The surface in question belongs to a Nif11 family protein from Actinomycetes. It runs across several helical stretches and their connecting loops, mixing aromatic and other nonpolar side chains with acidic and basic ones. The binder is a 94-residue helical miniprotein, and each step below is compared with the incumbent, the best design up to that point. All the structures and outcomes are computed predictions, and none has been checked in the lab.

Target sequence: MTTTNVIEFLRTVAARPDVLDSLKTRSKDDVIDAAAGFGYPFSEADFDSIIWDLEAKLAGKRGEQFDPQFSLWQTMWGKYYLEYLVLDLVPSFVETGLI

Starting binder: SSKEEELRELRALRARMQAERRAMAEFEDGMLAWLDDAAAKHGVSAEMELDEGNPPLVAYKKMYALLKKTQRYMRIADFFLRMLNRDIERVEAQ

Predicted starting complex, target first:
């Protein structure tokens, strides 16, 4: 249910360029708050846990290593991180059958 | 903020990301060379099951994991650079 909310929110953002454009410059907290307004409530802790679990599985399928404590791209909230999530990461989850 | 200020900030971020991408590439080259040498000297490979009683294998697998992490981060940096270039071009055209 919470996993569904996180993924459905990200799919909604990916499908709606106007939504992506309005959210991509917002802080992580603001984006998560907006998700509730779209009908997909989840906490920051649930978001992190779900995305990190999927990133770890994706890394495993690619023969890569994932380190959740190395967060250079986490500093890209309000810049390009939301675009990375919806334009690169979520499609990769779909392509590899993780979601 | 003004067009000039926005371009200055975007270009500064691009320069930082480019510098980090170059540093990762140099680090990758060093790790590949180290891994090739260790494989040749000790007969180890990434496919071998971890054996804590084999120190050369332990060191090899740690370096291999770091290589794969670095390669992942290089791909992500490349994505960010594509987005930065898109936005710089857009603002320049205004």
């Amino acid at each position: 249910m919470t996993t569904t909310n996180v993924i459905e929110f990200l799919r909604t953002v990916a499908a709606r360029p106007d939504v992506l454009d309005s959210l991509k410059t917002r802080s992580k907290d603001d984006v998560i708050d907006a998700a509730a307004g779209f009908g997909y409530p989840f906490s920051e802790a649930d978001f992190d846990s779900i995305i990190w679990d999927l990133e770890a599985k994706l890394a495993g399928k690619r023969g890569e290593q994932f380190d959740p404590q190395f967060s250079l791209w986490q500093t890209m909230w309000g810049k390009y991180y939301l675009e990375y999530l919806v334009l690169d990461l979520v499609p990769s989850f779909v392509e590899t059958g993780l979601i | 903020s003004s067009k000039e200020e926005e371009l200055r900030e975007l270009r500064a971020l691009r320069a930082r990301m480019q510098a980090e991408r170059r540093a990762m590439a140099e680090f990758e080259d060093g790790m590949l060379a180290w891994l090739d040498d260790a494989a040749a000297k000790h007969g180890v490979s990434a496919e071998m099951e971890l054996d804590e009683g084999n120190p050369p294998l332990v060191a090899y697998k740690k370096m291999y994991a770091l290589l794969k992490k670095t390669q992942r981060y290089m791909r992500i940096a490349d994505f960010f650079l594509r987005m930065l270039n898109r936005d710089i071009e857009r603002v320049e055209a205004q």

## Step 1: position 73

Y73→W brings a large predicted gain and becomes the incumbent. The starting binder cannot be placed reliably on the target, whereas this one docks with its new tryptophan, on helix 2, against the target's loop residue F70. The broader ring plausibly offers that phenylalanine more nonpolar surface, though there are no earlier contacts to compare.

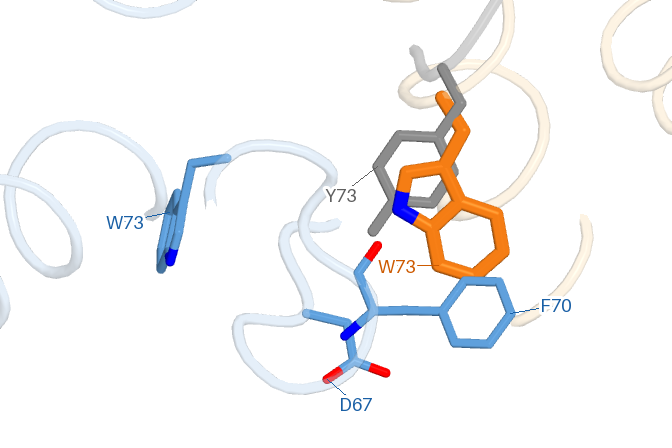
Binder Y73→W near target D67, F70 and W73, with the old side chain gray, the new one orange and target residues blue. Each close-up shows one of several predicted models, with close polar atoms joined by dashes; a bond that most other predictions lack is treated as absent in the text.

## Step 2: positions 83, 84 and 86

M83→F + L84→M + R86→D produces a large predicted loss, leaving no dependable binding mode. In the incumbent, binder M83 and L84 rest on target Y80, and binder R86 forms a salt bridge with target E83. Aspartate would turn that attraction into repulsion, although reshaping the contact with Y80 could also be responsible.

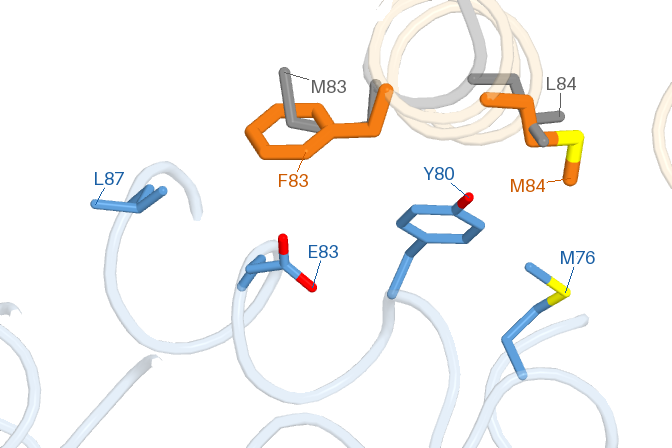
Binder M83→F and L84→M with target M76, Y80, E83 and L87.

## Step 3: positions 72 and 83

With R72→H + M83→L there is a predicted gain, and both replacements are carried forward. Binder R72 pairs with target E55 and lies along E64 and F66. Histidine trades the salt bridge for hydrogen bonds to target E55 and E64, and adds contact with A59 and Q65. Binder L83 keeps methionine's contact with target Y80 and also reaches E83.

Nearby, binder K68 gains a backbone-to-backbone hydrogen bond with target Q65, and binder R75 settles against target R62. A compact polar ring may let helix 2 sit more snugly on this loop, but leucine may share the credit.

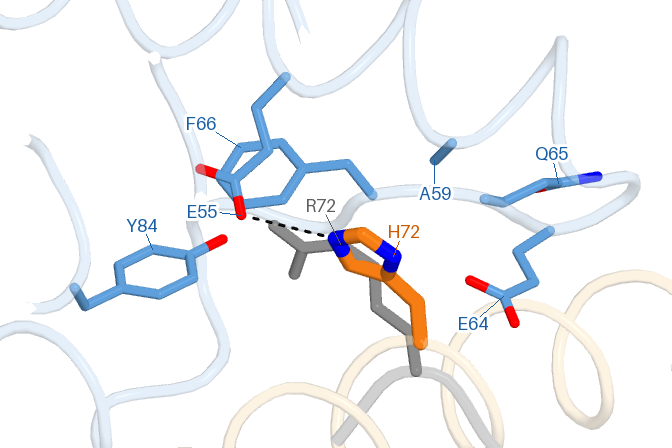
Binder R72→H among target E55, A59, E64, Q65 and F66.

## Step 4: positions 69, 71 and 80

A large predicted loss follows K69→F + Q71→N + F80→H, and the docking becomes uncertain. Binder F80 normally nestles among target M76, Y80, Y81 and Y84, a nonpolar setting that probably suits histidine less well. Replacing binder K69 also removes a salt bridge to target D67. Binder Q71 only grazes target E64, making it the weakest suspect.

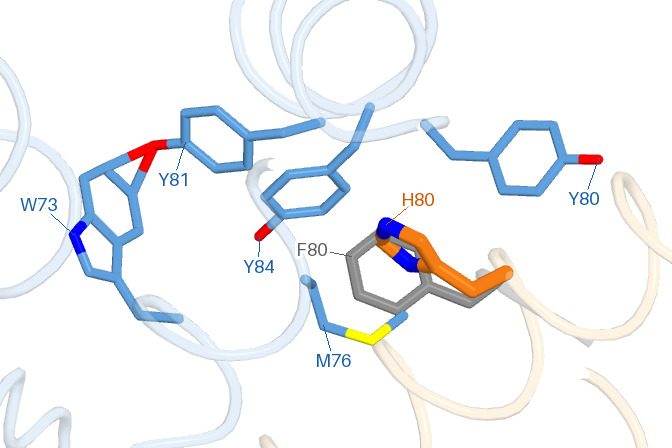
Binder F80→H beside target M76, Y80, Y81 and Y84.

## Step 5: positions 10, 69 and 75

L10→F + K69→A + R75→Q gives a large predicted loss, with no settled complex. Two positive charges facing the target loop disappear together: binder K69, paired with target D67, and binder R75, paired with target E64. Alanine also lacks the reach to lie along target Q65 and F70. These seem likelier causes than the change on helix 1, where binder L10 only brushes target Y80.

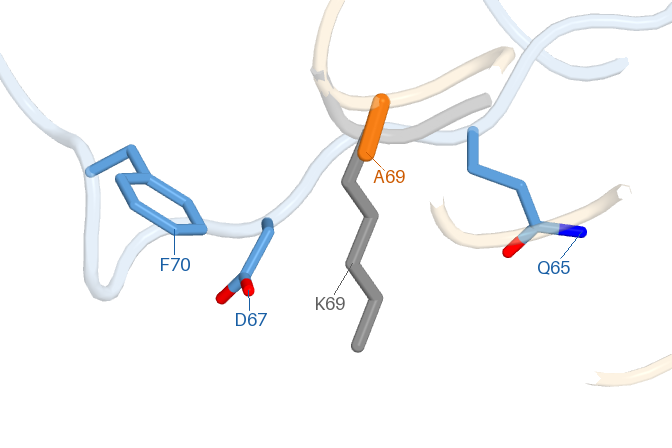
Binder K69→A near target Q65, D67 and F70.

## Step 6: position 80

F80→R alone causes a large predicted loss. The binder no longer finds a reliable position, and this time a single replacement is responsible. Phenylalanine fits against target M76, Y80, Y81 and Y84, while arginine presumably fills that space poorly and brings a charge that is costly to shield from water.

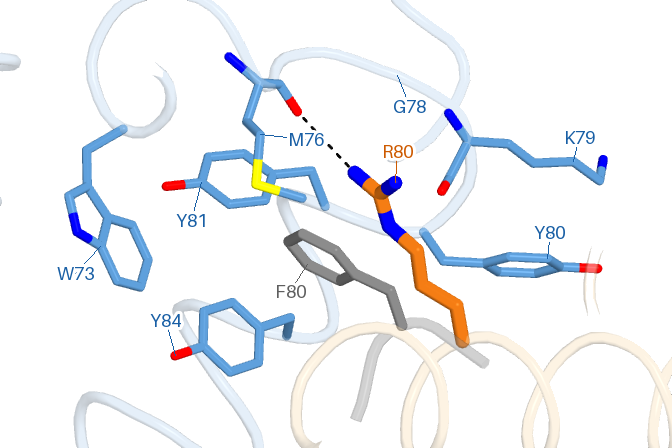
Binder F80→R with target W73, M76, Y80, Y81 and Y84.

## Step 7: positions 71, 75 and 79

The prediction for Q71→F + R75→Y + F79→Q is a large loss, with the binder's placement in doubt. Aromatic rings replace both binder residues that meet target E64, removing the salt bridge from position 75. Meanwhile binder F79, which leans on target Y84 and D88, becomes polar. Either mismatch could explain the result.

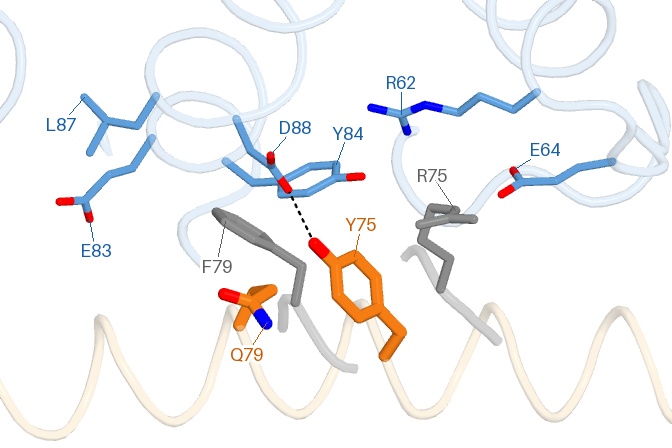
Binder R75→Y and F79→Q near target R62, E64, Y84 and D88.

## Step 8: positions 72, 79 and 86

H72→N + F79→W + R86→F ends in a large predicted loss and no trustworthy docking. Asparagine can form hydrogen bonds, but may not reproduce the fit of binder H72 between target E55, A59, E64 and F66. Tryptophan needs more room beside target Y84, and phenylalanine cannot pair with target E83 as binder R86 does. The three effects cannot be separated.

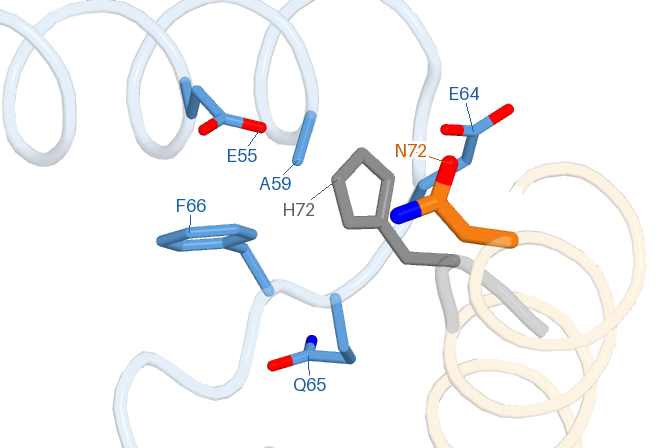
Binder H72→N with target E55, A59, E64, Q65 and F66.

## Step 9: position 76

I76→V leaves the prediction essentially unchanged, so the incumbent stays. Isoleucine touches target W73 and Y84, while the shorter valine keeps only Y84. Binder H72 also loses its contact with target A59 and its hydrogen bond to E64. Evidently this design can spare a methyl group here, even with some loosening nearby.

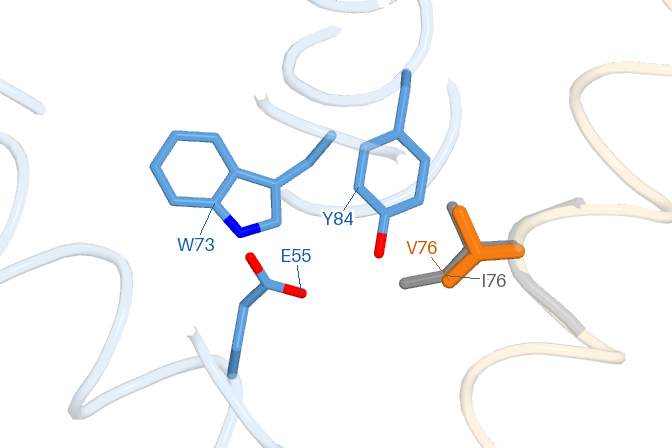
Binder I76→V near target E55, W73 and Y84.

## Step 10: position 17

M17→F makes no appreciable predicted difference and is not kept. On helix 1, binder M17 reaches target L72 and M76. Phenylalanine retains only M76, and binder L13 slips away from target K79. The position seems to tolerate either nonpolar side chain, with no benefit from the ring.

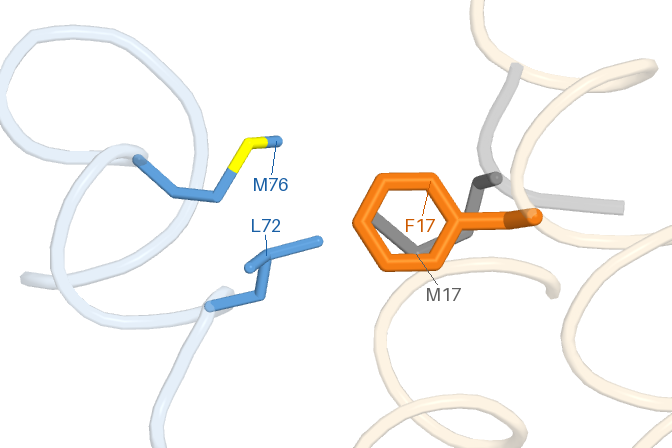
Binder M17→F beside target L72 and M76.

## Step 11: positions 75 and 77

For R75→E + A77→L, the result is a large predicted loss, and no clear binding mode survives. Binder R75 sits close to the like-charged target R62, so glutamate might look attractive, but it would repel target E64, the arginine's salt-bridge partner. Leucine also adds bulk where binder A77 just skims target L72, so the charge reversal is not the only candidate.

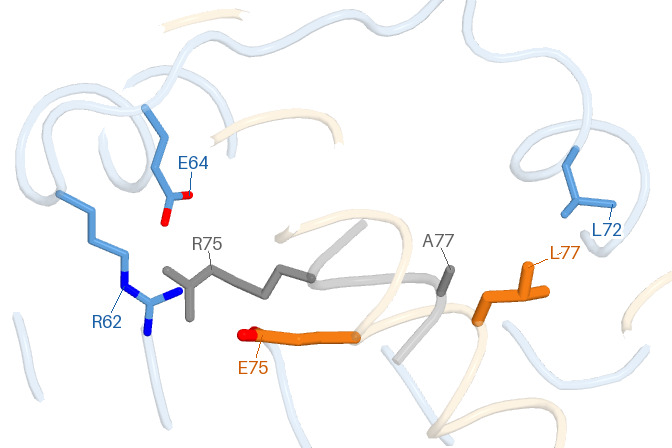
Binder R75→E and A77→L with target R62, E64 and L72.

## Step 12: positions 68, 83 and 87

K68→E + L83→M + D87→H comes out as a large predicted loss, without a convincing complex. Binder K68 lies along target E64 and Q65. Its backbone hydrogen bond needs no lysine, but glutamate would put another negative charge beside E64. Farther along helix 2, position 83 reverts to methionine, and histidine may disrupt the hydrogen bond from binder D87 to target Y80.

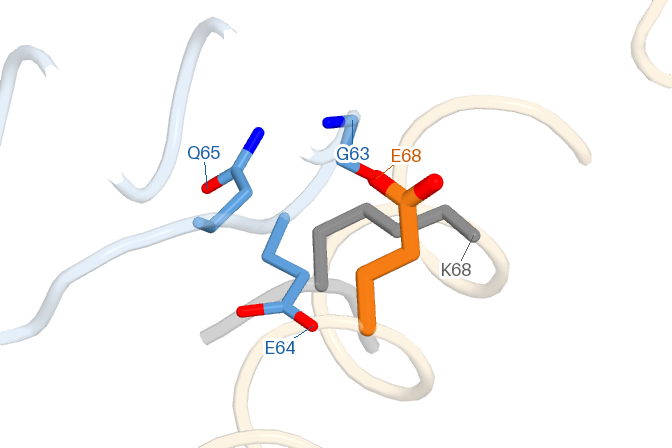
Binder K68→E next to target G63, E64 and Q65.

## Step 13: positions 68, 75 and 76

K68→P + R75→H + I76→V registers a large predicted loss, although the binder still docks. Proline preserves the contacts with target E64 and Q65, including the backbone hydrogen bond, and valine still meets target W73 and Y84. The visible damage is at binder position 75, where histidine hardly reaches target R62 or E64 and the salt bridge is gone. That points toward the missing arginine, though proline could also strain the helix.

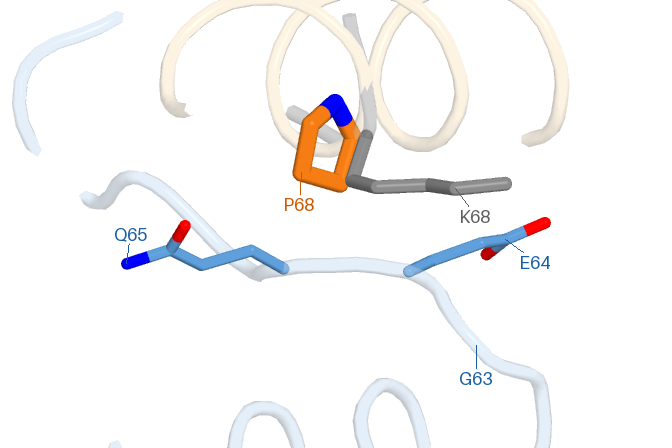
Binder K68→P beside target G63, E64 and Q65.

## Step 14: positions 77, 80 and 83

Another large predicted loss comes with A77→L + F80→S + L83→M. Serine only grazes target M76 and Y80, giving up the contacts that phenylalanine makes with Y81 and Y84. Binder L77 finds no stable partner, and binder M83 keeps target Y80 but drops E83.

Binder M17 also leaves target L72 and M76, and binder H72 leaves A59. Emptying the space around position 80 plausibly loosens both helices, although the other replacements may contribute.

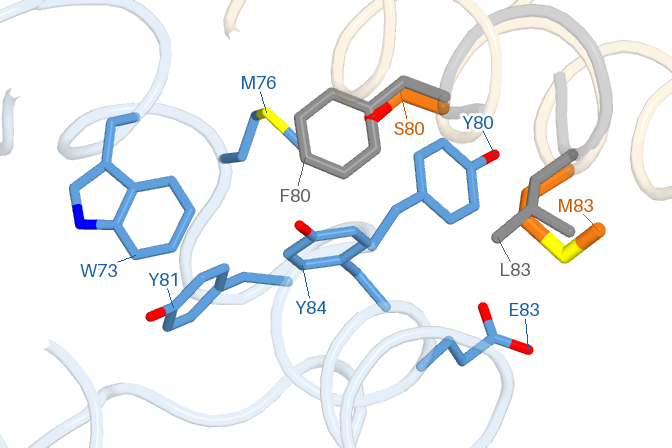
Binder F80→S and L83→M with target M76, Y80, Y81, E83 and Y84.

## Step 15: positions 80, 84 and 87

F80→M + L84→I + D87→E leads to a large predicted loss and an unresolved placement. These replacements are chemically mild, but all alter residues that touch target Y80. Methionine lacks the flat ring, isoleucine branches closer to the backbone, and glutamate extends the hydrogen-bonding carboxylate. Shape may therefore matter here as much as chemical class.

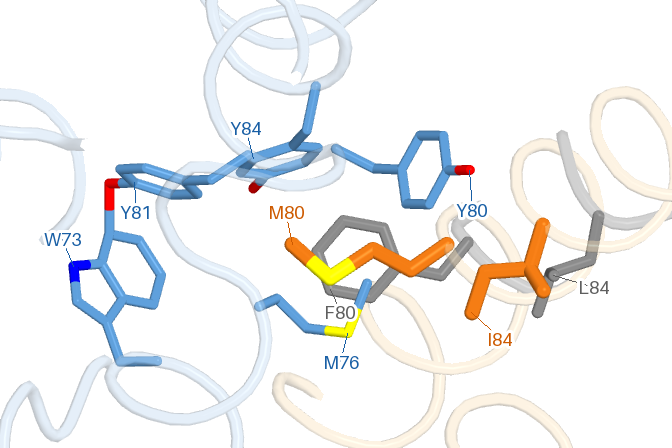
Binder F80→M and L84→I near target M76, Y80, Y81 and Y84.

## Step 16: positions 73, 76 and 84

W73→N + I76→V + L84→A yields a large predicted gain, and all three pass into the new incumbent. Binder W73 contacts target F70, L72 and W73. Asparagine keeps only F70 of these, but adds a hydrogen bond to target D67. Binder V76 now reaches target F70 as well as W73 and Y84, and binder A84 still touches target Y80.

Binder E20 gains a hydrogen bond to target S71, while binder M17 loses target L72 and binder K69 loses its salt bridge to D67. Since every new side chain is smaller, the helices may be seating more comfortably. Valine alone was neutral in step 9, which suggests that the benefit comes from the other two or from the combination.

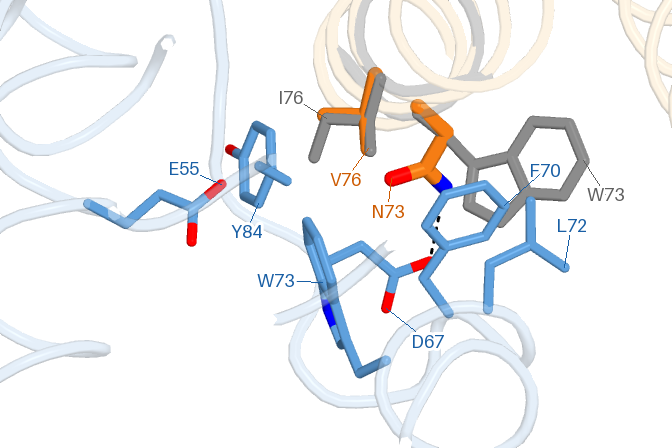
Binder I76→V and W73→N with target D67, F70, L72, W73 and Y84.

## Step 17: positions 13, 79 and 87

Trying L13→I + F79→M + D87→A results in a large predicted loss. Binder I13 keeps target K79 and Y80 and adds M76, while binder M79 retains target Y84 and D88. Alanine at 87 still touches target Y80 but cannot hydrogen-bond to it.

Elsewhere, binder L10 and L83 gain contact with target Y80 and Y84 respectively, but binder H72 loses its hydrogen bond to target E55 and binder V76 leaves Y84. Binder R90 takes the place of R86 near the like-charged target K24. The added nonpolar contact may simply fail to repay the lost hydrogen bonds.

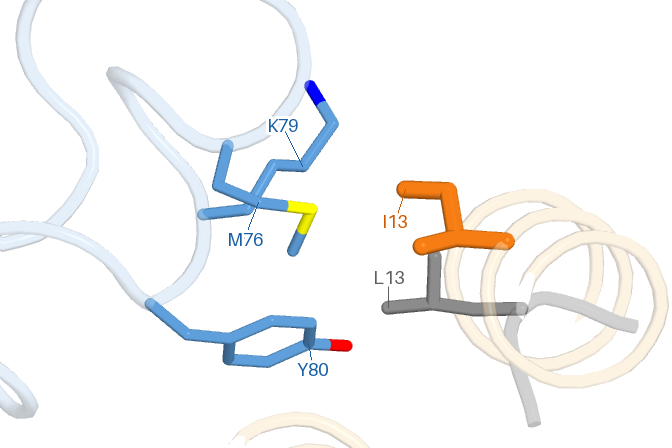
Binder L13→I near target M76, K79 and Y80.

## Step 18: positions 65 and 80

A65→F + F80→L shows a clear predicted loss. The new ring at binder position 65 makes fuller contact with target Q65 than alanine does. At position 80, however, leucine holds only target M76 and Y80, surrendering L72, Y81 and Y84. Binder H72 also loses its hydrogen bond to target E55, and binder L83 leaves target E83. Leucine is suitably nonpolar but probably too small to span the site.

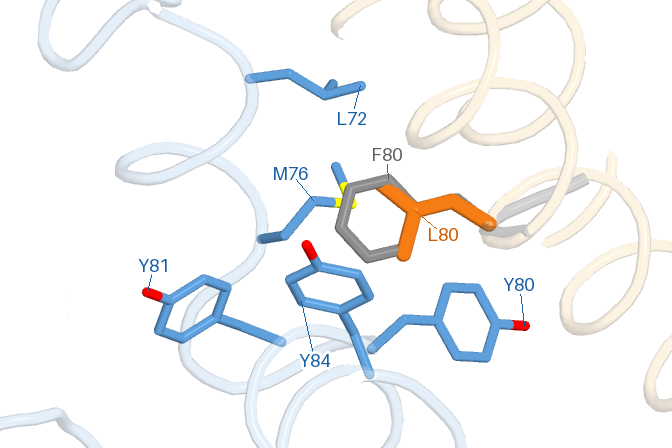
Binder F80→L among target L72, M76, Y80, Y81 and Y84.

## Step 19: positions 73, 79 and 80

N73→K + F79→R + F80→V amounts to a large predicted loss. Lysine forms a salt bridge with target D67 and keeps contact with F70. Binder R79 only skims target Y84, L87 and D88, without pairing with the aspartate, and binder V80 reaches just M76 and Y80. Binder M17, H72 and L83 lose target M76, A59 and E83 respectively. Removing two neighboring rings likely costs more than the new salt bridge returns.

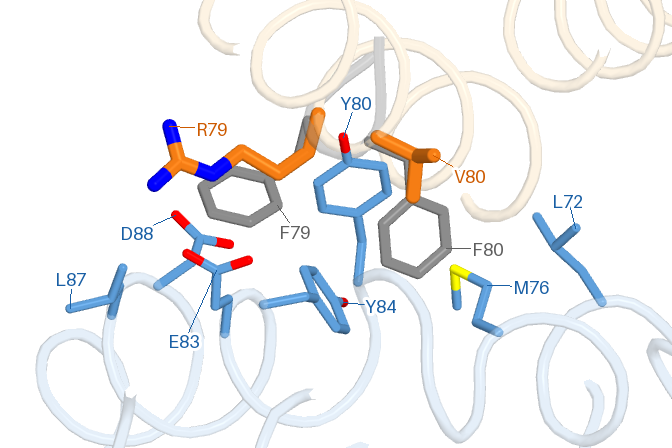
Binder F80→V and F79→R with target M76, Y80, Y84, L87 and D88.

## What the predictions favor

The best design is the one from step 16, a large predicted gain over the start with a confidently modelled interface. Relative to the starting binder, it carries R72→H + Y73→N + I76→V + M83→L + L84→A.

Final binder: SSKEEELRELRALRARMQAERRAMAEFEDGMLAWLDDAAAKHGVSAEMELDEGNPPLVAYKKMYALLKKTQHNMRVADFFLRLANRDIERVEAQ

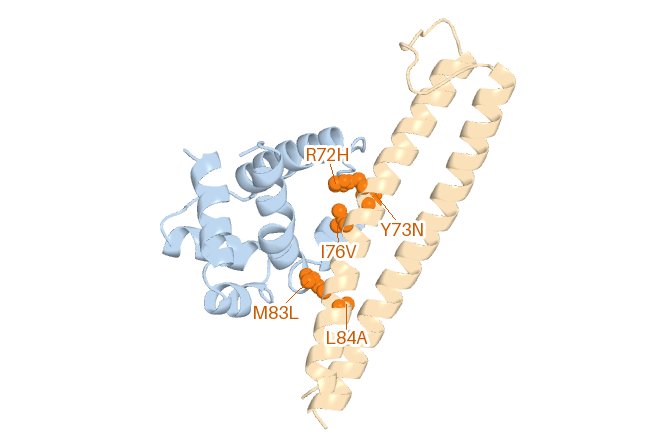
The final complex, with the target pale blue, the binder pale orange and the side chains that differ from the start as orange spheres.

The predictions favor a phenylalanine at binder position 80, spanning target L72, M76, Y80, Y81 and Y84. Every design that replaces it fares worse, though only arginine is tested alone. Around it, they favor F79 against target Y84, modest nonpolar side chains at 76, 83 and 84, and nonpolar support from helix 1 at 13 and 17.

The edges call for well-placed polar groups. Binder H72 hydrogen-bonds to target E55 and E64, R75 pairs with E64, and N73 bonds to D67 while touching F70. Binder E20 bonds to target S71, R86 pairs with target E83, and D87 bonds to target Y80. Most of this evidence comes from grouped replacements, so individual contributions remain uncertain.

On these predictions, avoid shrinking or charging the rings at binder 79 and 80, removing the arginine at 75, or placing acids opposite target E64 and E83. Extra bulk is no dependable route to improvement, since the best design has smaller side chains than the start at 73, 76 and 84.